# A nanobody against a clostridial acyl carrier protein

One serine defines an acyl carrier protein, because it bears the phosphopantetheine arm that holds a growing acyl chain. Our target is an acyl carrier protein from Clostridia, and the site runs from that serine across a largely helical surface of hydrophobic and acidic side chains. The binder is a nanobody. Every structure and every change in binding here is computed, not measured.

Target sequence: MSCADKVKELIAKQLNKPVADITEEKDVKVDLGADSLDVVDMIMSFEDEFGISVPDEEAVNIKTVGDIIKLIDEKASK

Starting nanobody: EVQLVESGGGLVQAGGSLRLSCVASGITDGLPWMAWYRQPPGNERDWVATIRGDREIYADSVKGRFTVSRDNAKNTLYLQMNSLEPEDTATYYCWDFINDIWGQGTLVTVSS

The two are predicted to dock like this:
């Protein structure tokens, strides 16, 4: 299972949405309805799942599912 | 609209302690992702500590000396600073990641 597939599963689980709705162009807040707590929980879930640390300044630029996948690919592939 | 106000800064001798407060107003979600930064005189703003949910993360330079915490009932973020050194002299700012809002800062001066 790719990082992208796992990211989408984690987002779907956090937001109680079908995985099919979680596409890379979707904004997690605007399109998928995440609130502030959802964002915190999602980031912490990604850190735990992929064994990574996401600095605040990198997290601030995340808006879409695609942004998340790119960030995690960069950190986890090493 | 979220506003952040820091307080608790002042002059302290090296080896001393201070506790900074950051009171948030206008919040509806609690303080789920907050941070402290500092700006030494004539330098850029540096990260100090972050609190996310129940997780605390510190810059190496302050680990073991500083503790970040929050009290959501009071909408207040704290920074306990122990074993202060002259290098800790700076204006300290709180930052709300979710709203991208900064406080006005509180000055900490550590004399040798």
């Amino acid at each position: 299972m790719s990082c992208a597939d796992k990211v989408k599963e984690l987002i779907a689980k956090q937001l109680n949405k079908p995985v099919a709705d979680i596409t890379e162009e979707k904004d997690v807040k605007v399109d998928l309805g995440a609130d502030s707590l959802d964002v915190v929980d999602m980031i912490m879930s990604f850190e735990d799942e992929f064994g990574i640390s996401v600095p605040d300044e990198e997290a601030v630029n995340i808006k879409t599912v695609g942004d998340i996948i790119k960030l995690i690919d960069e950190k986890a592939s090493k | 609209e979220v506003q952040l106000v820091e307080s608790g800064g002042g002059l302290v001798q090296a080896g001393g302690s201070l506790r900074l407060s950051c009171v948030a107003s206008g919040i509806t979600d609690g303080l789920p992702w907050m941070a402290w930064y500092r700006q030494p005189p004539g330098n850029e703003r540096d990260w100090v500590a972050t609190i996310r949910g129940d997780r605390e993360i510190y810059a190496d330079s302050v680990k073991g000396r500083f503790t970040v915490s929050r009290d959501n009932a009071k909408n207040t973020l704290y920074l306990q600073m122990n074993s202060l050194e002259p290098e800790d002299t700076a204006t300290y700012y709180c930052w709300d990641f979710i709203n991208d809002i900064w406080g006005q800062g509180t000055l900490v001066t550590v004399s040798s």

Numbering is sequential along each chain, with no antibody scheme. Each round makes replacements in the running best nanobody and is judged against it.

At the start, the binder's CDR1 reaches the target's Ser36, Leu37 and Val40. CDR2 faces the target's acidic Glu47, Asp48 and Asp56, while CDR3 meets its Ser36, Asp56, Ala59 and Val60.

## The aromatic residues of CDR3 and CDR1

Round 1 makes p.Phe97Met in CDR3, and the variant underperforms in silico by a wide margin. The phenylalanine rests on the target's Ala59 and Val60, whereas methionine yields no reliable model of the complex. Both are hydrophobic, so the ring's shape and rigidity probably matter. The starting design remains the running best.

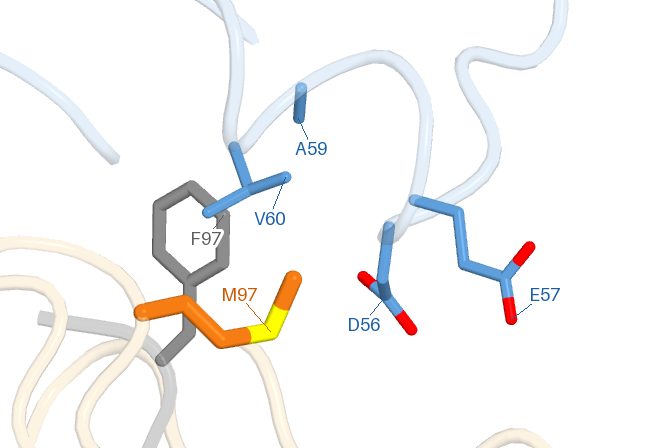
The replacement p.Phe97Met, old side chain in gray and new in orange, with the target's Asp56, Ala59 and Val60 in blue. Dashes in these pictures mark polar contacts in a single prediction; the text follows the consensus of the predictions, so the two can differ.

Round 2 pairs p.Asp29Phe with p.Trp33Arg in CDR1, which is predicted to be strongly deleterious. The binder's Asp29 hydrogen-bonds to the target's Ser36. Its Trp33 covers the target's Val40, Ile43, Asp56 and Ala59 and hydrogen-bonds to that aspartate. The discarded variant cannot be placed with confidence. Arginine seems ill suited to so nonpolar a patch, but either change could be responsible.

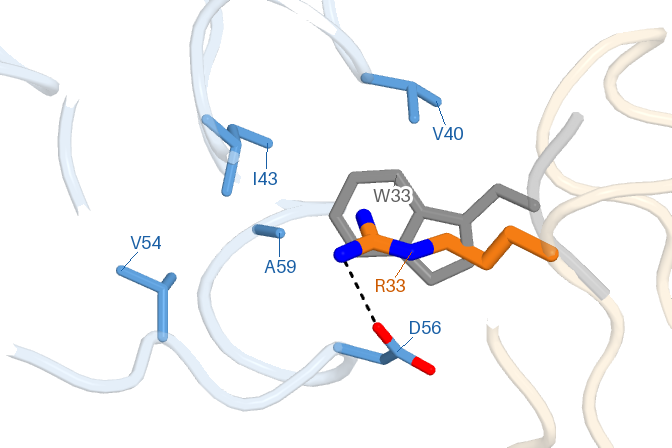
The replacement p.Trp33Arg near the target's Val40, Ile43, Asp56 and Ala59.

## CDR2 and the acidic patch

In round 3, p.Thr50Asn and p.Arg52Trp are expected to hurt considerably. The binder's Thr50 touches and hydrogen-bonds to the target's Asp56. Its Arg52 forms salt bridges with the target's Glu47 and Asp56 and hydrogen-bonds to the Val54 backbone. The variant has no dependable pose, possibly because tryptophan cannot offset those negative charges, and it is dropped.

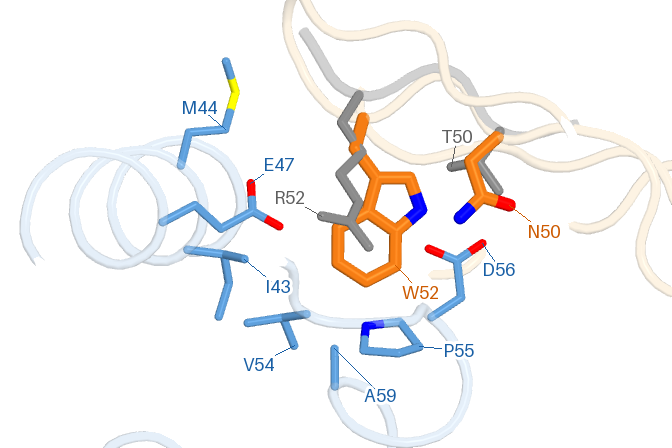
The replacements p.Thr50Asn and p.Arg52Trp, overlaid on the earlier pose, near the target's Glu47, Val54 and Asp56.

Round 4 combines p.Arg52Met and p.Arg55Lys, and is expected to give a much weaker binder. The binder's Arg55 lies against the target's Met44 and pairs with its Glu47 and Asp48. Lysine preserves the charge at position 55, but methionine removes it at 52. No binding mode emerges clearly, and neither change is kept.

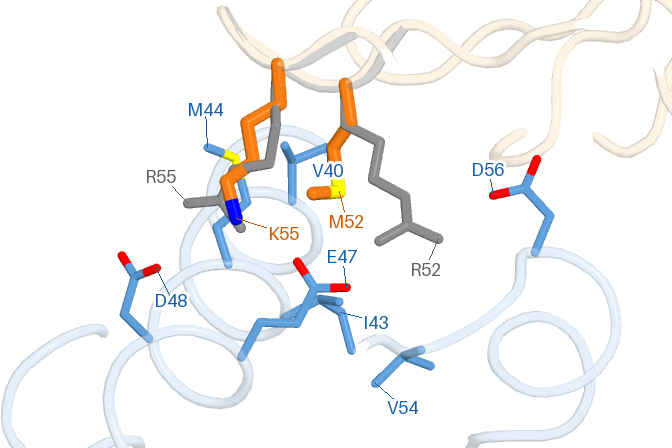
The replacements p.Arg52Met and p.Arg55Lys, overlaid on the earlier pose, near the target's Met44, Glu47, Asp48 and Asp56.

Round 5 tests p.Arg55Tyr alone, and it is expected to reduce affinity. Tyrosine could in principle lie on the target's Met44, but it cannot form arginine's salt bridges to Glu47 and Asp48. The pose becomes uncertain, and the starting design stands.

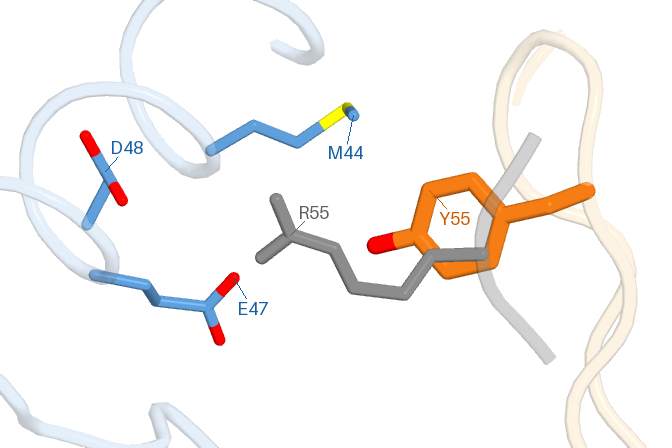
The replacement p.Arg55Tyr near the target's Met44, Glu47 and Asp48.

## CDR3 beside the target's Ser36

Round 6 makes p.Ile98Tyr, which outperforms the starting design in silico. Isoleucine touches only the target's Ser36. Tyrosine spreads over the target's Lys29, Asp35, Ser36 and Val39, hydrogen-bonds to the Ala34 backbone, and uses its own backbone to bond with Lys29. A long ring with a polar tip appears to suit this junction of loop and helix.

CDR1 gains too: the binder's Gly30 backbone and Pro32 now meet the target's Ser36, and Trp33 reaches its Val39. This becomes the running best.

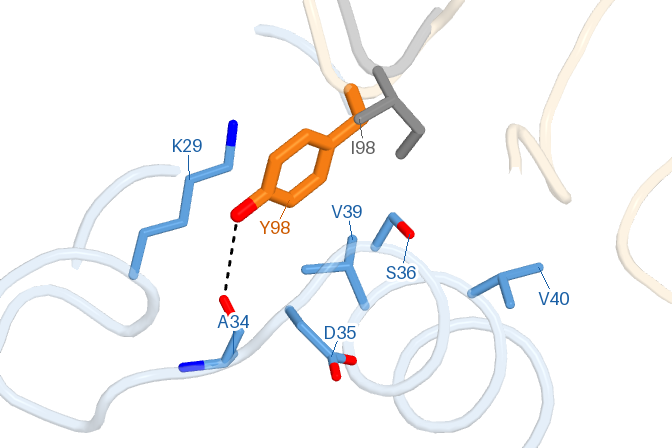
The replacement p.Ile98Tyr near the target's Lys29, Ala34, Asp35, Ser36 and Val39.

Round 7, p.Phe97Leu with p.Tyr98Val, is predicted to be highly deleterious. The binder's position 97 trades the target's Val39, Ala59 and Val60 for Asp56, a poor partner for leucine. Valine retains only the target's Ser36, and CDR1 loses contacts. A new hydrogen bond from the binder's Tyr37 to the target's Glu57 apparently cannot compensate, so both rings stay.

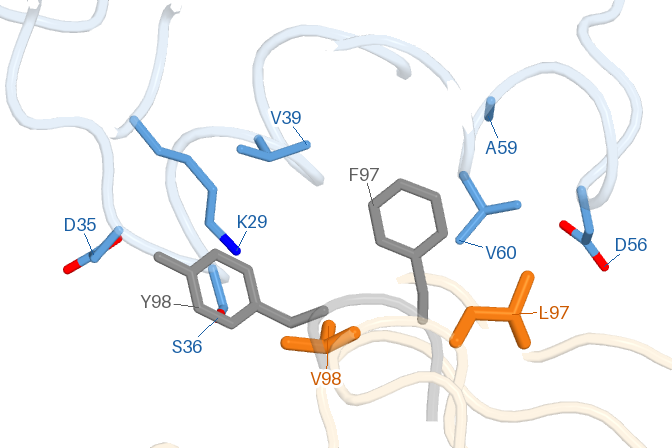
The replacements p.Phe97Leu and p.Tyr98Val near the target's Ser36, Val39, Asp56 and Val60.

## Around the target's Glu47 and Ser36

Round 8 brings p.Gly30Trp in CDR1 and p.Ile57Arg in CDR2, a pair expected to enhance affinity. The binder's Ile57 has no lasting contact, but arginine forms a salt bridge with the target's Glu47 and hydrogen-bonds to its Ser53 and Val54 backbone. The binder's Arg55 releases Glu47.

Tryptophan gives up glycine's backbone bond to the target's Ser36 and only grazes Ser36 and Leu37. The arginine is thus the likelier contributor, though it is not tested alone. Both enter the running best.

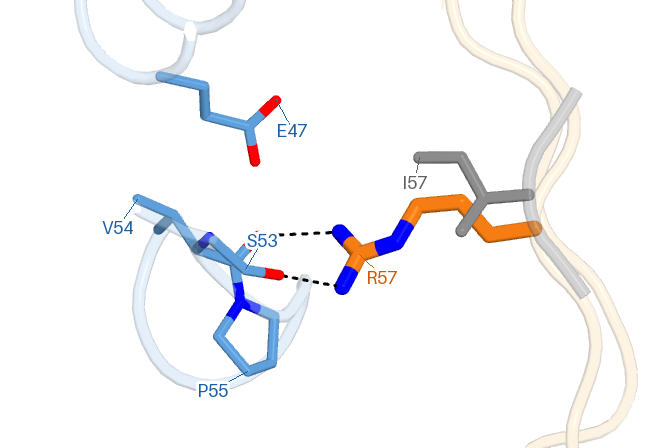
The replacement p.Ile57Arg near the target's Glu47, Ser53 and Val54.

With p.Arg55Leu in CDR2 and p.Tyr98Asn in CDR3, round 9 underperforms badly in silico. Leucine still touches the target's Met44 but loses the salt bridge to Asp48. Asparagine hydrogen-bonds to the target's Lys29 and Ser36 without the ring's broad packing. Each seems to do only part of the old job, and neither is kept.

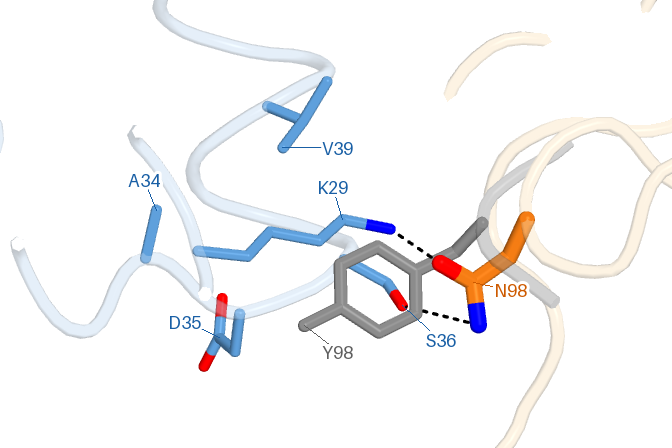
The replacement p.Tyr98Asn near the target's Lys29, Asp35, Ser36 and Val39.

Round 10 makes p.Arg52Lys and p.Arg57Lys in CDR2, and the expected result is a far weaker binder. Both lysines pair with the target's Glu47, but Lys52 loses the target's Asp56 and Lys57 loses its Val54 backbone. Net charge is unchanged, which suggests that arginine's broad guanidinium group matters by engaging several partners at once. The arginines remain.

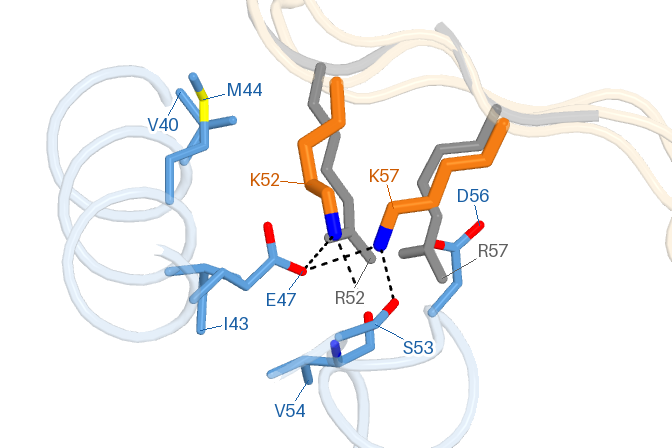
The replacements p.Arg52Lys and p.Arg57Lys near the target's Glu47, Ser53, Val54 and Asp56.

## CDR1 on the helix

In round 11, p.Pro32Leu is expected to reduce affinity sharply. Proline fits against the target's Ser36, Leu37 and Val40, while the larger leucine reaches only Leu37. The binder's Arg52 also leaves the target's Val40. Proline's compact ring and constrained backbone probably keep the loop close to the helix, and it stays.

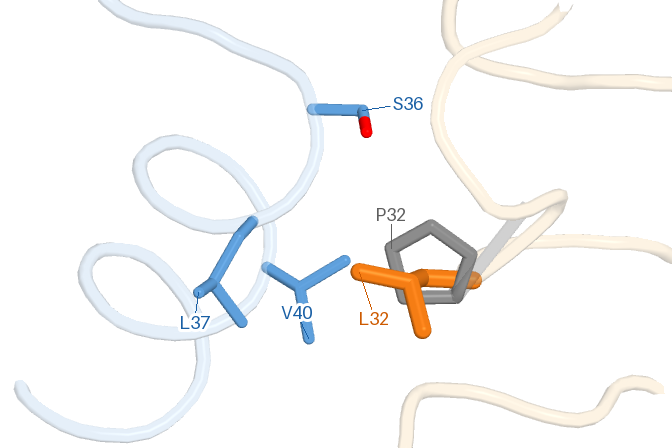
The replacement p.Pro32Leu near the target's Ser36, Leu37 and Val40.

## CDR2 and CDR3 across the site

Round 12 joins p.Thr50Leu to p.Arg57Lys in CDR2, and is expected to hurt greatly. Leucine lacks the hydroxyl that threonine offers the target's Asp56, and lysine has fewer hydrogen-bond donors than arginine for the region around the target's Glu47. With no trustworthy pose, the causes cannot be separated. The running best is unchanged.

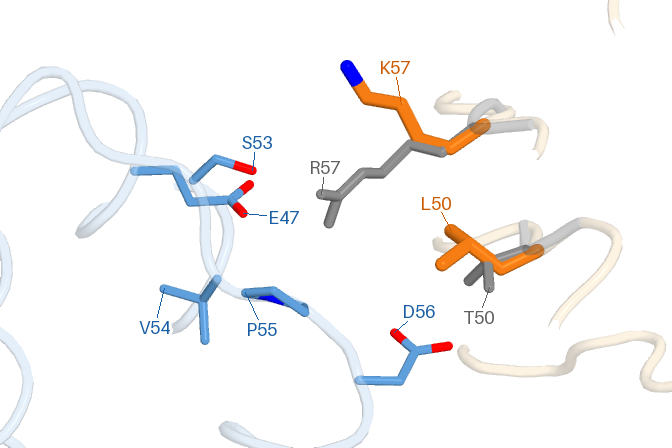
The replacements p.Thr50Leu and p.Arg57Lys, overlaid on the earlier pose, near the target's Glu47, Ser53, Val54 and Asp56.

Round 13 combines p.Thr50Asp, p.Arg55Thr and p.Tyr98Ser, and falls far behind in silico. It puts a negative charge beside the target's Asp56, removes a positive one beside its Asp48, and takes the ring away from its Ser36. Any of these could explain why the complex is no longer convincingly modelled. All are discarded.

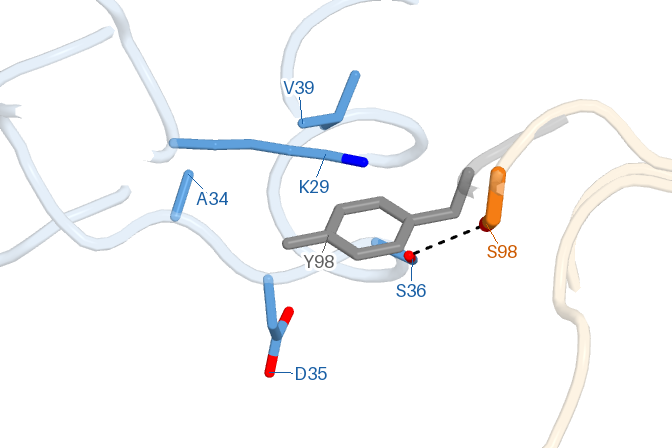
The replacement p.Tyr98Ser near the target's Lys29, Asp35, Ser36 and Val39.

Round 14 makes p.Trp30Gly, p.Phe97Leu and p.Tyr98Ile, which are predicted to be very deleterious together. The restored glycine makes no stable contact. Leucine again shifts to the target's Asp56, isoleucine touches only its Ser36, and the binder's Trp95 loses contact with that aspartate. As in round 7, aliphatic side chains seem unable to stand in for the CDR3 rings, and the variant is dropped.

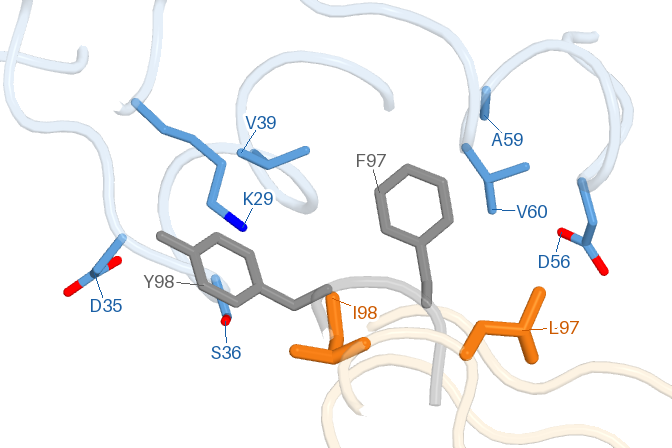
The replacements p.Phe97Leu and p.Tyr98Ile near the target's Ser36, Val39, Asp56 and Val60.

Round 15 isolates p.Arg55Lys in CDR2, and it is expected to be a weaker binder. Lysine keeps the contact with the target's Met44 but loses the salt bridge to Asp48, and the binder's Arg52 slips off the target's Val40. Charge alone appears insufficient without arginine's reach and geometry, so Arg55 stays.

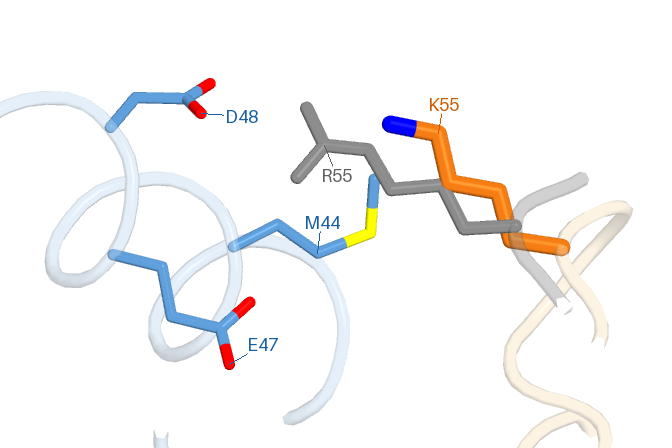
The replacement p.Arg55Lys near the target's Met44, Glu47 and Asp48.

In round 16, p.Phe97Trp with p.Tyr98Ser in CDR3 is expected to reduce affinity substantially. Tryptophan holds the target's Val39 and Val60 but exchanges Ala59 for Ser36. Serine offers only a hydrogen bond to the target's Ser36, and the binder's Trp33, Arg52 and Arg57 all shed contacts. A larger ring at 97 does not seem to make up for a missing one at 98, and neither change is kept.

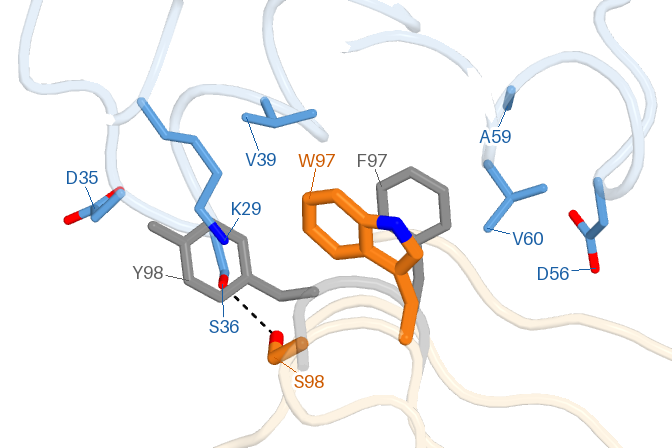
The replacements p.Phe97Trp and p.Tyr98Ser near the target's Ser36, Val39, Ala59 and Val60.

## CDR2 and the surface around Met44 of the target

Round 17, p.Arg52Tyr with p.Arg57Gly, underperforms severely in silico. Neither new residue can form the arginines' salt bridges to the target's Glu47, and tyrosine offers no countercharge for its Asp56. The variant has no well-defined pose and is set aside.

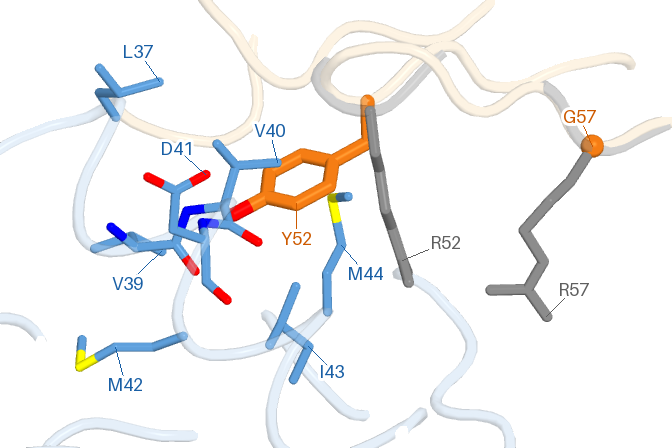
The replacements p.Arg52Tyr and p.Arg57Gly, overlaid on the earlier pose, with the target's Leu37 and Val39 through Met44.

Round 18 makes p.Arg52Thr alone, which is expected to hurt heavily. Threonine is short and neutral, presumably unable to span the target's Glu47, Val54 backbone and Asp56, and the pose is again unresolved. Changing this position is by itself enough for a large predicted loss. Arg52 is retained.

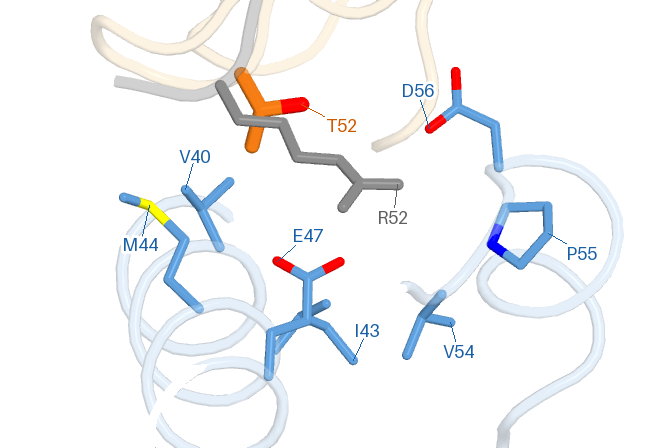
The replacement p.Arg52Thr near the target's Glu47, Val54 and Asp56.

Round 19 combines p.Gly53Lys and p.Glu56Ile in CDR2 with p.Asp100Gln in CDR3, and is predicted to be beneficial. Glycine hardly reaches the target's Val40, whereas lysine lays its chain along Leu37, Val40 and Met44 and forms a salt bridge with Asp41. The binder's Arg55 regains the target's Glu47.

The binder's position 56 makes no persistent contact before or after, and its Gln100 only brushes the target's Val60. Both changes remove negative charge, however, which may help against an acidic protein, so lysine cannot take sole credit. All three are carried forward.

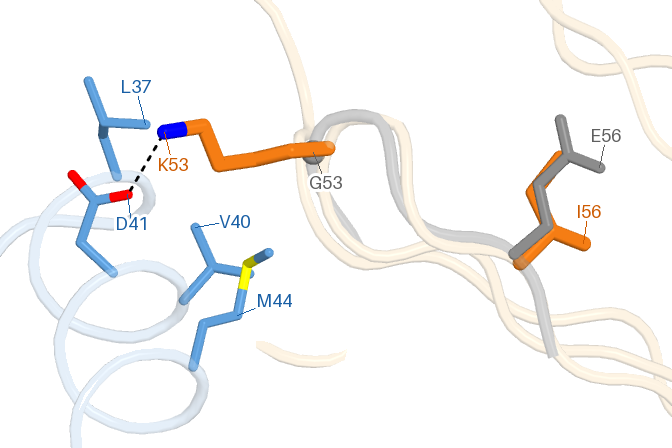
The replacements p.Gly53Lys and p.Glu56Ile, with the target's Leu37, Val40, Asp41 and Met44.

## What the target asks of a binder

The round 19 design is the best overall. It has a confidently modelled interface and is expected to be a much stronger binder than the start. It carries p.Gly30Trp, p.Gly53Lys, p.Glu56Ile, p.Ile57Arg, p.Ile98Tyr and p.Asp100Gln.

Final nanobody: EVQLVESGGGLVQAGGSLRLSCVASGITDWLPWMAWYRQPPGNERDWVATIRKDRIRYADSVKGRFTVSRDNAKNTLYLQMNSLEPEDTATYYCWDFYNQIWGQGTLVTVSS

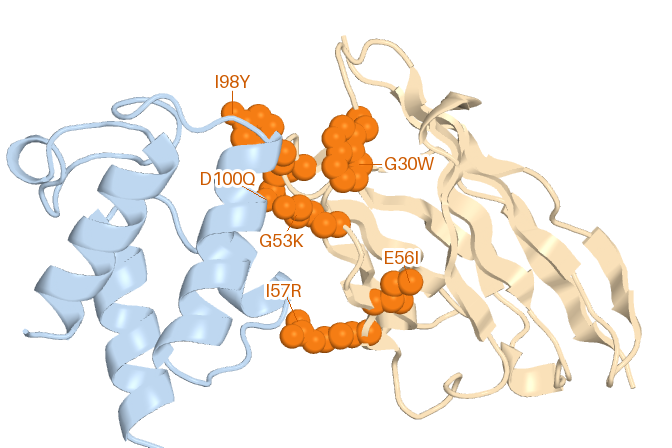
The final complex, target in pale blue and binder in pale orange, with side chains that differ from the start as orange spheres.

The predictions favor rings over the target's hydrophobic surface: the binder's Pro32 against Leu37 and Val40, Phe97 on Val39, Ala59 and Val60, and Tyr98 between Ser36 and the preceding loop. The binder's Trp33 and Thr50 hydrogen-bond to the target's Asp56, though neither is varied alone, and its Trp95 lies against the same residue.

For the target's acidic residues, the predictions favor long, basic side chains in CDR2: Arg52 for Glu47 and Asp56, Arg55 for Glu47 and Asp48, and probably Arg57 for Glu47 and Lys53 for Asp41. They argue against replacing the CDR3 rings with aliphatic or small polar residues, putting leucine at position 32, neutralizing CDR2, or treating lysine as a substitute for arginine.